# Designing a minibinder for an Asterias glutathione S-transferase-like protein

The target is a glutathione S-transferase-like protein from Asterias.

Target sequence: MQRQLLTTMAPRFTLTYFDIRGKAEVIRLMFAASGVEFEDKRIAVEDWSKIKPSTPFGRLPILEFDGNVLPETKAIAGFVARATGLYGQSSLEQARIDVVMEIIHDLQLTFAIGQVQKDAKNKEELTKSFFEKDCLKFVNWLEGLLVQNKGGDGFFVGDSVSMADLDFYAGHELLLKGNPAAFQNAPKLTSLIARVEEIPKIKDWLPNRPAKFSFTMP

Starting binder: MSNKERIKKFKAFLEFLFDEMPELLKLLSEDDLEEARSYLEEVRKYEESGPSSEEEEEKLIGRFEEVFSSIEPIIEYLIESDFIDIER

Predicted starting complex, target first:
Amino acid sequence: MQRQLLTTMAPRFTLTYFDIRGKAEVIRLMFAASGVEFEDKRIAVEDWSKIKPSTPFGRLPILEFDGNVLPETKAIAGFVARATGLYGQSSLEQARIDVVMEIIHDLQLTFAIGQVQKDAKNKEELTKSFFEKDCLKFVNWLEGLLVQNKGGDGFFVGDSVSMADLDFYAGHELLLKGNPAAFQNAPKLTSLIARVEEIPKIKDWLPNRPAKFSFTMP
Amino acid sequence: MSNKERIKKFKAFLEFLFDEMPELLKLLSEDDLEEARSYLEEVRKYEESGPSSEEEEEKLIGRFEEVFSSIEPIIEYLIESDFIDIER
Repeated sequence: MQRQLLTTMAPRFTLTYFDIRGKAEVIRLMFAASGVEFEDKRIAVEDWSKIKPSTPFGRLPILEFDGNVLPETKAIAGFVARATGLYGQSSLEQARIDVVMEIIHDLQLTFAIGQVQKDAKNKEELTKSFFEKDCLKFVNWLEGLLVQNKGGDGFFVGDSVSMADLDFYAGHELLLKGNPAAFQNAPKLTSLIARVEEIPKIKDWLPNRPAKFSFTMP
Repeated sequence: MSNKERIKKFKAFLEFLFDEMPELLKLLSEDDLEEARSYLEEVRKYEESGPSSEEEEEKLIGRFEEVFSSIEPIIEYLIESDFIDIER
């Protein structure tokens, strides 16, 4: 359907977001994995006031292509996944990709709730509980979903990489930072991480992506 | 960095938070959220006024530290998570 969409002109896509990984990183990984060329336009947070009036809803990311401006992260991700062939081969496969994405979101929400506690003791307790219990629960669920797809030696859904695999990849370092043994009982997920890193275009892209953002109080 | 630059940078960060991270902001108390909004509006009025006094800038810097303290848990989360958003 759209396998040839981007082969005749480059770059047709400009993704505008901040100079952070954040909610744009899965979109960047999809462009990289597919080899579809795009401009990775990153703005500084201090320039946001100047850029905001030119955006449809006063928010980023936006995707620009062929005279269109597409806002909203989830809409952009779904569109890019379809345009690059990373959103499954059927309605059911798309739904299964969405299931993986929702489990990852629930994991991230659980972590965020604990981290934003103002009471230091409460924050410490919730952080410990997250990495000792919740993180392992979510990892076990994801391992199970991967195994259910032909024994887990491939990808979360179908026969090829999808947005689900790349979203998992984008978020896995957070888990390892807080618990180096997070995947100790998840050997298929460990193999999946390596498999994503060996995708030729990902392998080329990862060493060249910008460093993680750091915030310094002005 | 001058006080004007500090005020401008913190204003930009607050605008980023309100515009881009609304679900995280819901984790703040109503009082903390209202303090951040009040500060943002005060900075906007300061920027609209043209030339400003050093005294007015020092007042805004003082308020900056109070507002920063109230949102600091959000800032720490964003830095630690590499800006993972919880918006659905």

Every structure and outcome here is computed, not measured.

## 1. Y77A

Binder Tyr77, in helix 4, rests against target Phe111, Ala112 and Gln115. Would Y77A be worth keeping?

Prediction: No, binding declines sharply, and no reliable pose emerges. Alanine probably cannot cover the largely nonpolar patch beneath the ring.

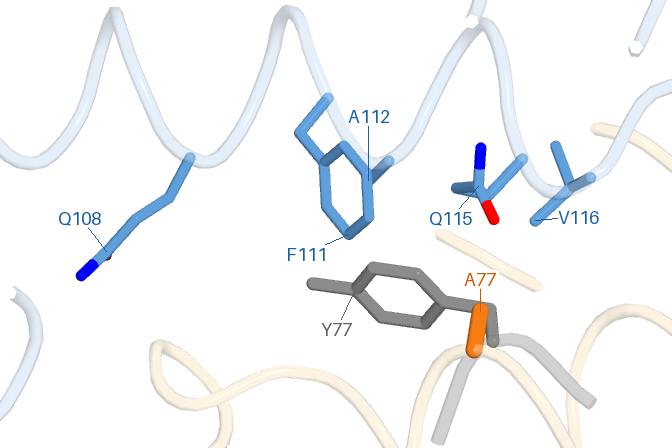
Y77A on the earlier pose, near target Phe111, Ala112 and Gln115, with the old side chain gray, the new one orange and target residues blue. Throughout, dashed lines are the polar contacts of just the one model drawn; only those that persist from model to model count as bonds in the text.

## 2. D19E

In binder helix 1, Asp19 hydrogen-bonds to target Trp48, forms a salt bridge with Lys52 and bonds to Arg59 through its backbone. Would D19E outcompete the starting design?

Prediction: No, it would plausibly lose badly. The binder cannot be placed confidently. Since glutamate keeps the charge, its extra length is the likely problem.

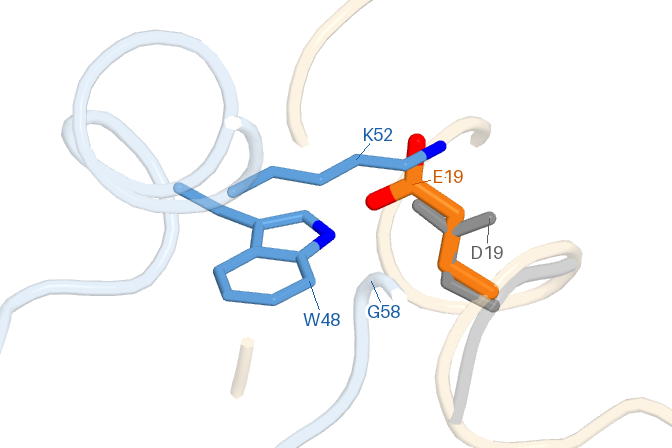
D19E on the earlier pose, beside target Trp48 and Lys52.

## 3. E15N+E80P+D82Q

Binder Glu15 (helix 1) grazes target Trp48 and Ser49, while binder Glu80 (helix 4) and Asp82 (tail loop) pair with target Lys177 and Arg21. Should we worry about E15N+E80P+D82Q?

Prediction: Yes, binding worsens greatly, leaving no dependable pose. Proline may disrupt the helix, and neutral replacements cannot form salt bridges, but these effects are not separable here.

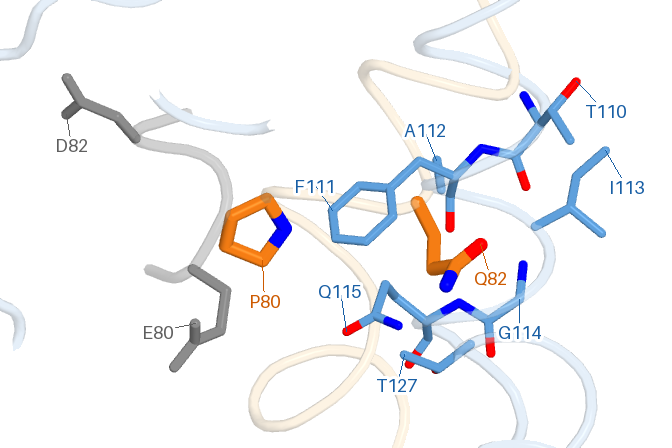
D82Q and E80P on the earlier pose, with target Thr110 through Gln115.

## 4. R6K+E80D+D85Q

Binder Arg6 (helix 1) touches target Pro218; binder Glu80 and Asp85 (tail) pair with target Lys177 and Lys23. Is R6K+E80D+D85Q worth adopting?

Prediction: No, binding declines. Lys6 keeps its contact, Asp80 scarcely reaches Lys177, and Gln85 trades its salt bridge for hydrogen bonds along target Phe213 to Phe215. The lost charge pairs may outweigh those gains.

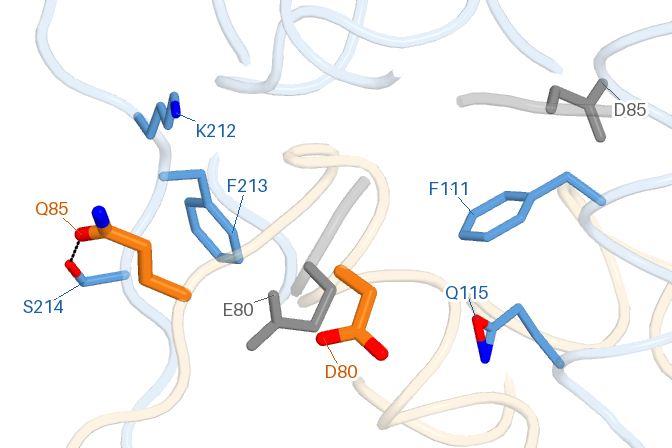
D85Q and E80D on the new pose, with target Phe111, Gln115, Phe213 and Ser214.

## 5. D82V

Binder Asp82 pairs with target Arg21, touches Lys212 and shares a backbone hydrogen bond with Gly22. Could D82V beat the starting design?

Prediction: No, it would plausibly fall far behind. No convincing pose forms, perhaps because a branched, nonpolar side chain suits these positive neighbors poorly.

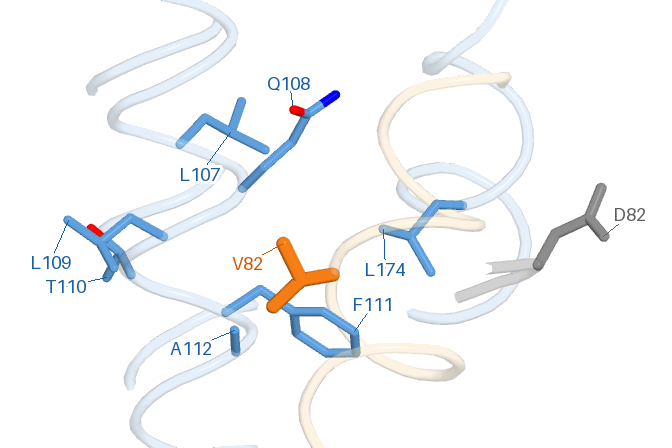
D82V on the earlier pose, with target Gln108, Phe111 and Leu174.

## 6. D19N

Return to binder Asp19, the partner of target Trp48 and Lys52. Might D19N harm binding?

Prediction: Yes, binding worsens. The pose shifts, Asn19 moves to target Phe18 and Leu60, and binder Glu20 loses its salt bridge to target Lys23. Together with D19E, this suggests that both charge and length matter.

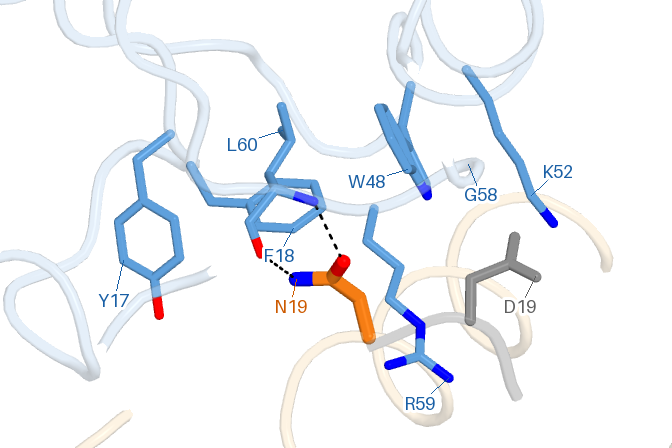
D19N among target Phe18, Trp48, Lys52 and Leu60.

## 7. K9I+F13V+F68Y

Binder Lys9 and Phe13 (helix 1) and Phe68 (helix 4) meet target Pro218, Phe215 and Met217, respectively. Would K9I+F13V+F68Y be worth keeping?

Prediction: No, binding drops steeply, and the pose is uncertain. Packing around the target's C-terminal loop may suffer, though no single mutation can be blamed.

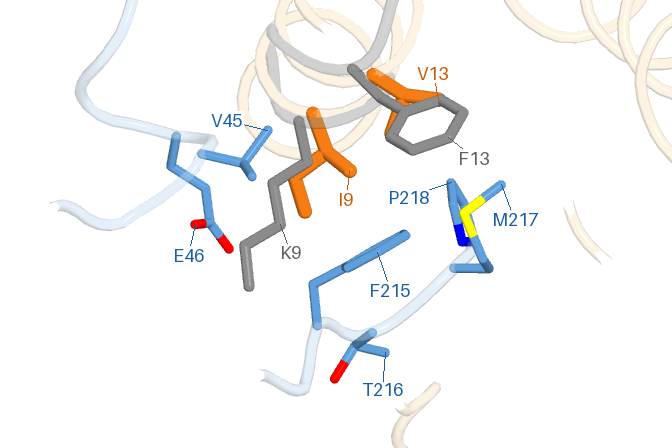
F13V and K9I near target Val45, Glu46, Phe215 and Pro218.

## 8. P22Q+F64E+D85E

Binder Pro22 (helix 2) brushes target Arg59, binder Phe64 (helix 4) contacts target Met217, and binder Asp85 pairs with target Lys23. Would P22Q+F64E+D85E outcompete the starting design?

Prediction: No, it would plausibly lose. Gln22 remains peripheral, Glu64 only skims target Pro218, and Glu85 leaves Lys23 for backbone bonds with target Phe213 and Phe215. Lost nonpolar packing and charge pairing could both contribute.

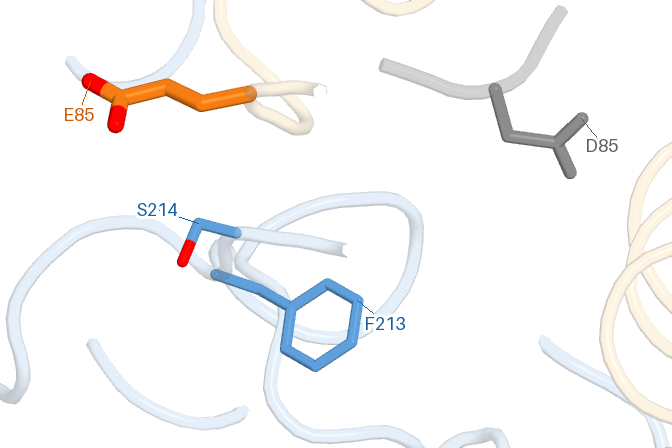
D85E on the new pose, beside target Phe213 and Ser214.

## 9. F83A

In the binder's tail, Phe83 lies against target Ile20 and Phe213. Should we worry that F83A might wreck binding?

Prediction: No, it should enhance binding, and this becomes the best design so far. Ala83 hardly reaches Ile20, and some contacts disappear elsewhere, so contacts do not explain the gain. Perhaps the tail settles more easily without the ring.

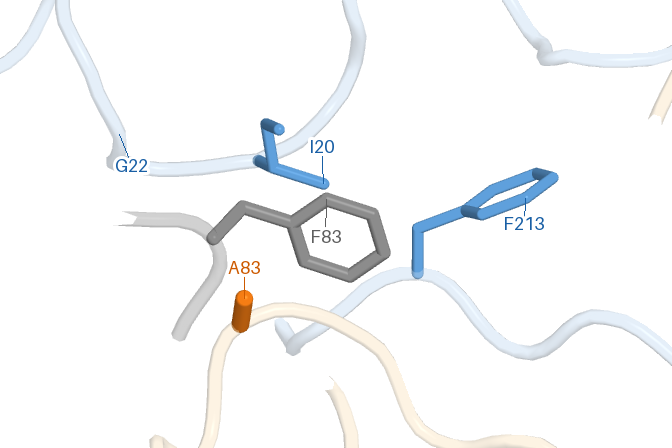
F83A near target Ile20, Gly22 and Phe213.

## 10. A12S+F13W+A83G

In binder helix 1, Ala12 now touches target Glu46, and Phe13 meets target Phe215 and Met217. Binder Ala83 grazes target Ile20. Is A12S+F13W+A83G worth adopting?

Prediction: Yes, binding improves, and all three mutations carry forward. Ser12 hydrogen-bonds to the target backbone at Glu46 and Ser49. Trp13 spans target Val45, Glu46, Phe213 and Phe215, while Gly83 makes only light contact. Added hydrogen bonds, broader packing and tail flexibility may each help; none is tested alone.

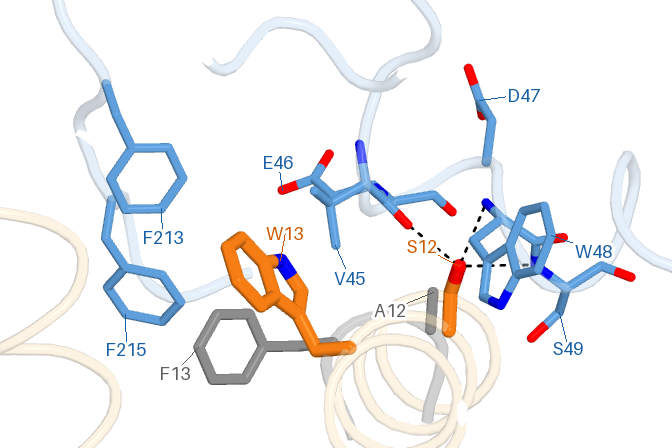
F13W and A12S with target Val45, Glu46, Ser49, Phe213 and Phe215.

## 11. F16W+S81N+E87K

Binder Phe16 (helix 1) nestles against target Phe18, Ile20 and Val45. Binder Ser81 (helix 4) skims target Phe111 and Leu174, and binder Glu87 (tail) pairs with target Lys23 and Arg59. Would F16W+S81N+E87K outcompete the best design so far?

Prediction: No, it would plausibly lose by a wide margin, with no trustworthy pose. Tryptophan may crowd its site, and lysine may repel its neighbors.

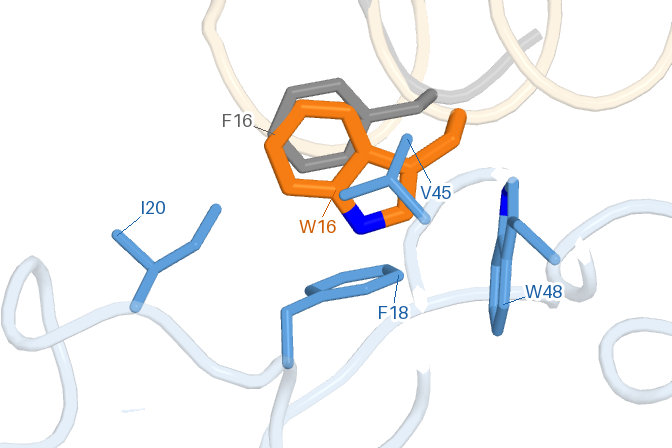
F16W on the earlier pose, among target Phe18, Ile20 and Val45.

## 12. E15Y

Binder Glu15 now hydrogen-bonds to target Ser49. Is E15Y cause for concern?

Prediction: Yes, binding worsens greatly, and the binder's placement is unclear. Losing the hydrogen bond may matter, though it hardly explains so large a drop.

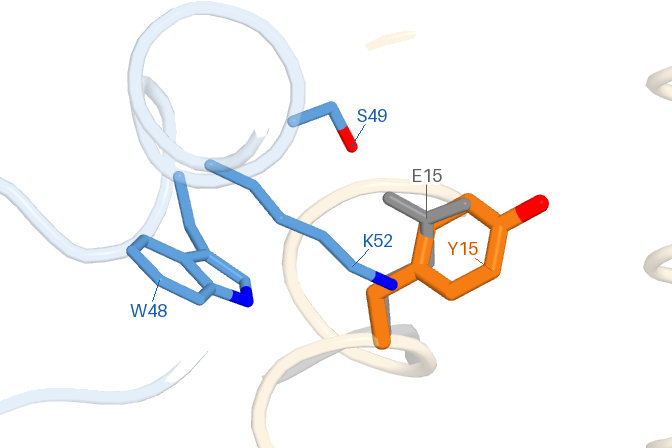
E15Y on the earlier pose, beside target Trp48, Ser49 and Lys52.

## 13. E15Y+S69E+E87K

Binder Glu15 bonds to target Ser49, binder Ser69 (helix 4) brushes target Lys118, and binder Glu87 pairs with target Lys23 and Arg59. Would E15Y+S69E+E87K be worth keeping?

Prediction: No, binding falls sharply. Tyr15 leans on target Ser49 and Lys52 without the hydrogen bond, Glu69 finds no steady partner, and Lys87 lacks the salt bridges. Tyrosine apparently can fit, but packing may not replace the lost polar interactions.

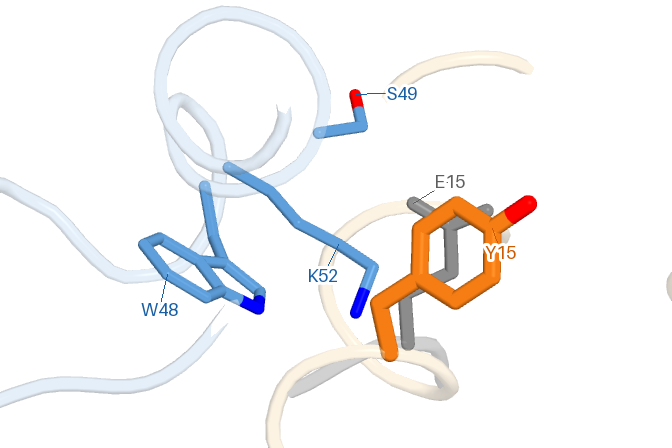
E15Y with target Trp48, Ser49 and Lys52.

## 14. F10Y+E15Y+L27Q

Binder Phe10 (helix 1) contacts target Met217 and Pro218, binder Glu15 bonds to target Ser49, and binder Leu27 (helix 2) covers target Ala112, Ile113 and Val116. Could F10Y+E15Y+L27Q beat the best design so far?

Prediction: No, it would plausibly lose heavily, and no reliable pose appears. Glutamine may suit that nonpolar patch poorly, but E15Y alone already causes a large decline.

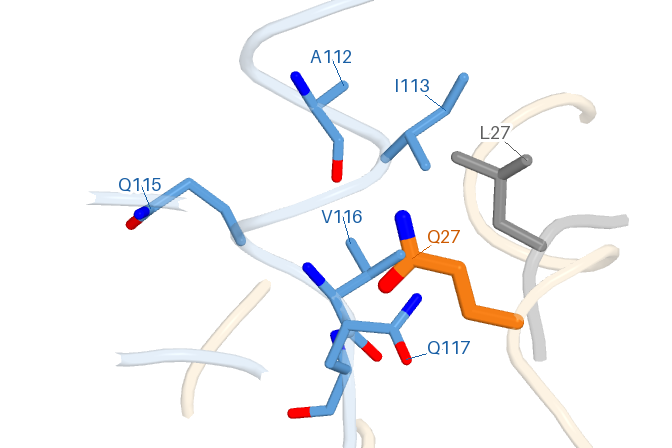
L27Q on the earlier pose, near target Ala112, Ile113 and Val116.

## 15. E87K

Binder Glu87 forms salt bridges with target Lys23 and Arg59. Should we worry about E87K by itself?

Prediction: Yes, binding worsens. Lys87 puts a positive charge near Arg59, probably turning attraction into repulsion.

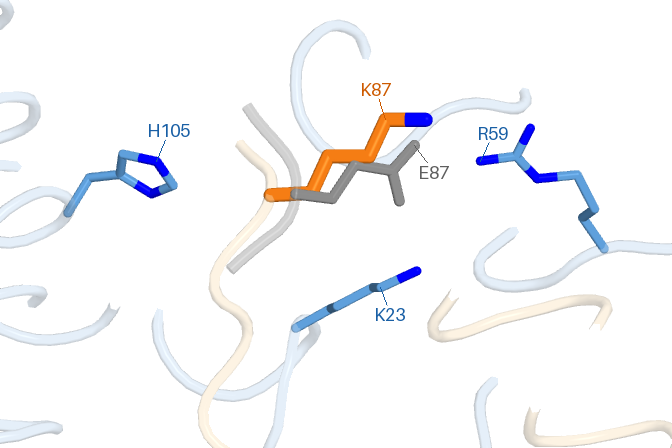
E87K near target Lys23, Arg59 and His105.

## 16. F16E

Binder Phe16 sits against target Phe18, Ile20 and Val45. Is F16E worth adopting?

Prediction: No, binding declines steeply. The binder takes a different pose, with Glu16 just brushing target Glu46. Burying a charge in the original hydrophobic site is probably too costly.

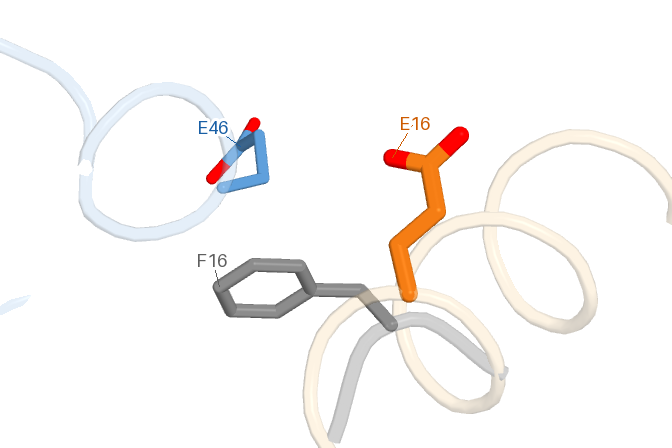
F16E on the new pose, beside target Glu46.

## 17. S81N

Binder Ser81 lightly contacts target Phe111 and Leu174. Would S81N outcompete the best design so far?

Prediction: No, it would plausibly lose. Asn81 presses against Phe111 and other contacts form, but binder Phe16 loses target Ile20, and binder Glu76 loses its salt bridge to target Lys123. The larger side chain may nudge the wider interface out of alignment.

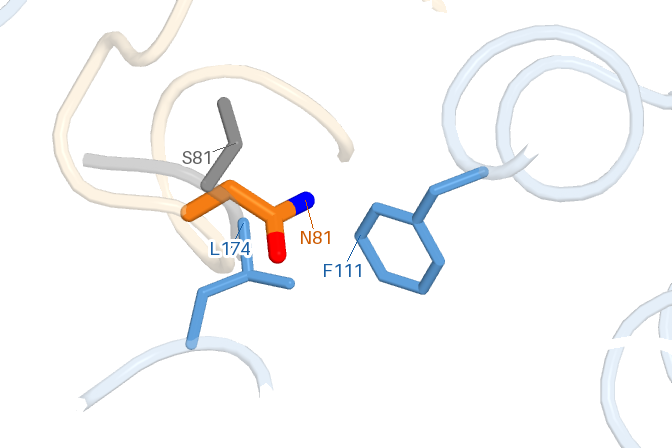
S81N beside target Phe111 and Leu174.

## What this target wants from a binder

The best design overall is variant 10, carrying A12S+F13W+F83G relative to the start. It is predicted to bind far better than the starting design, with a confidently modelled interface.

Final binder: MSNKERIKKFKSWLEFLFDEMPELLKLLSEDDLEEARSYLEEVRKYEESGPSSEEEEEKLIGRFEEVFSSIEPIIEYLIESDGIDIER

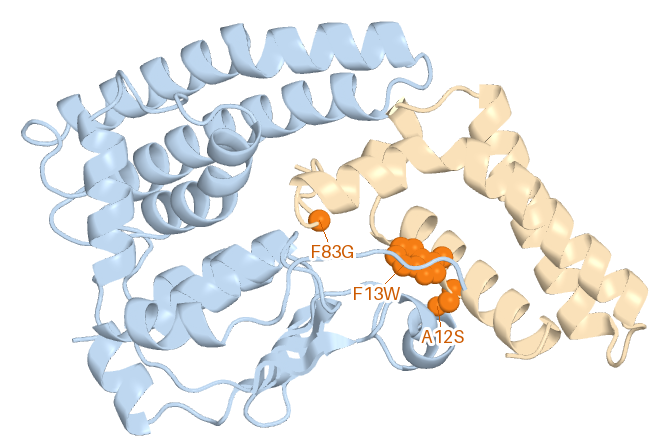
The final complex, with the target pale blue, the binder pale orange and A12S+F13W+F83G marked by orange spheres.

The predictions favor aromatic anchors: binder Phe16 against target Phe18, Ile20 and Val45, and binder Tyr77 against target Phe111, Ala112 and Gln115. They also favor a small residue at binder position 83. Hydrogen-bonding Ser12 and broad Trp13 are supported as a package with Gly83.

Acidic binder residues are preferred opposite the target's positive charges: Asp19 at Lys52, Asp82 at Arg21, and Glu87 at Lys23 and Arg59. At position 19, neither glutamate nor asparagine substitutes. Binder Glu15, bonded to target Ser49, and the small Ser81 also look worth preserving, while evidence for binder Leu27, Phe64, Glu80 and Asp85 comes only from combined mutations.

The predictions argue against shrinking Tyr77, charging position 16, placing tyrosine at 15, or neutralizing or reversing the paired acids. An added contact does not always improve predicted binding, and removing one sometimes does.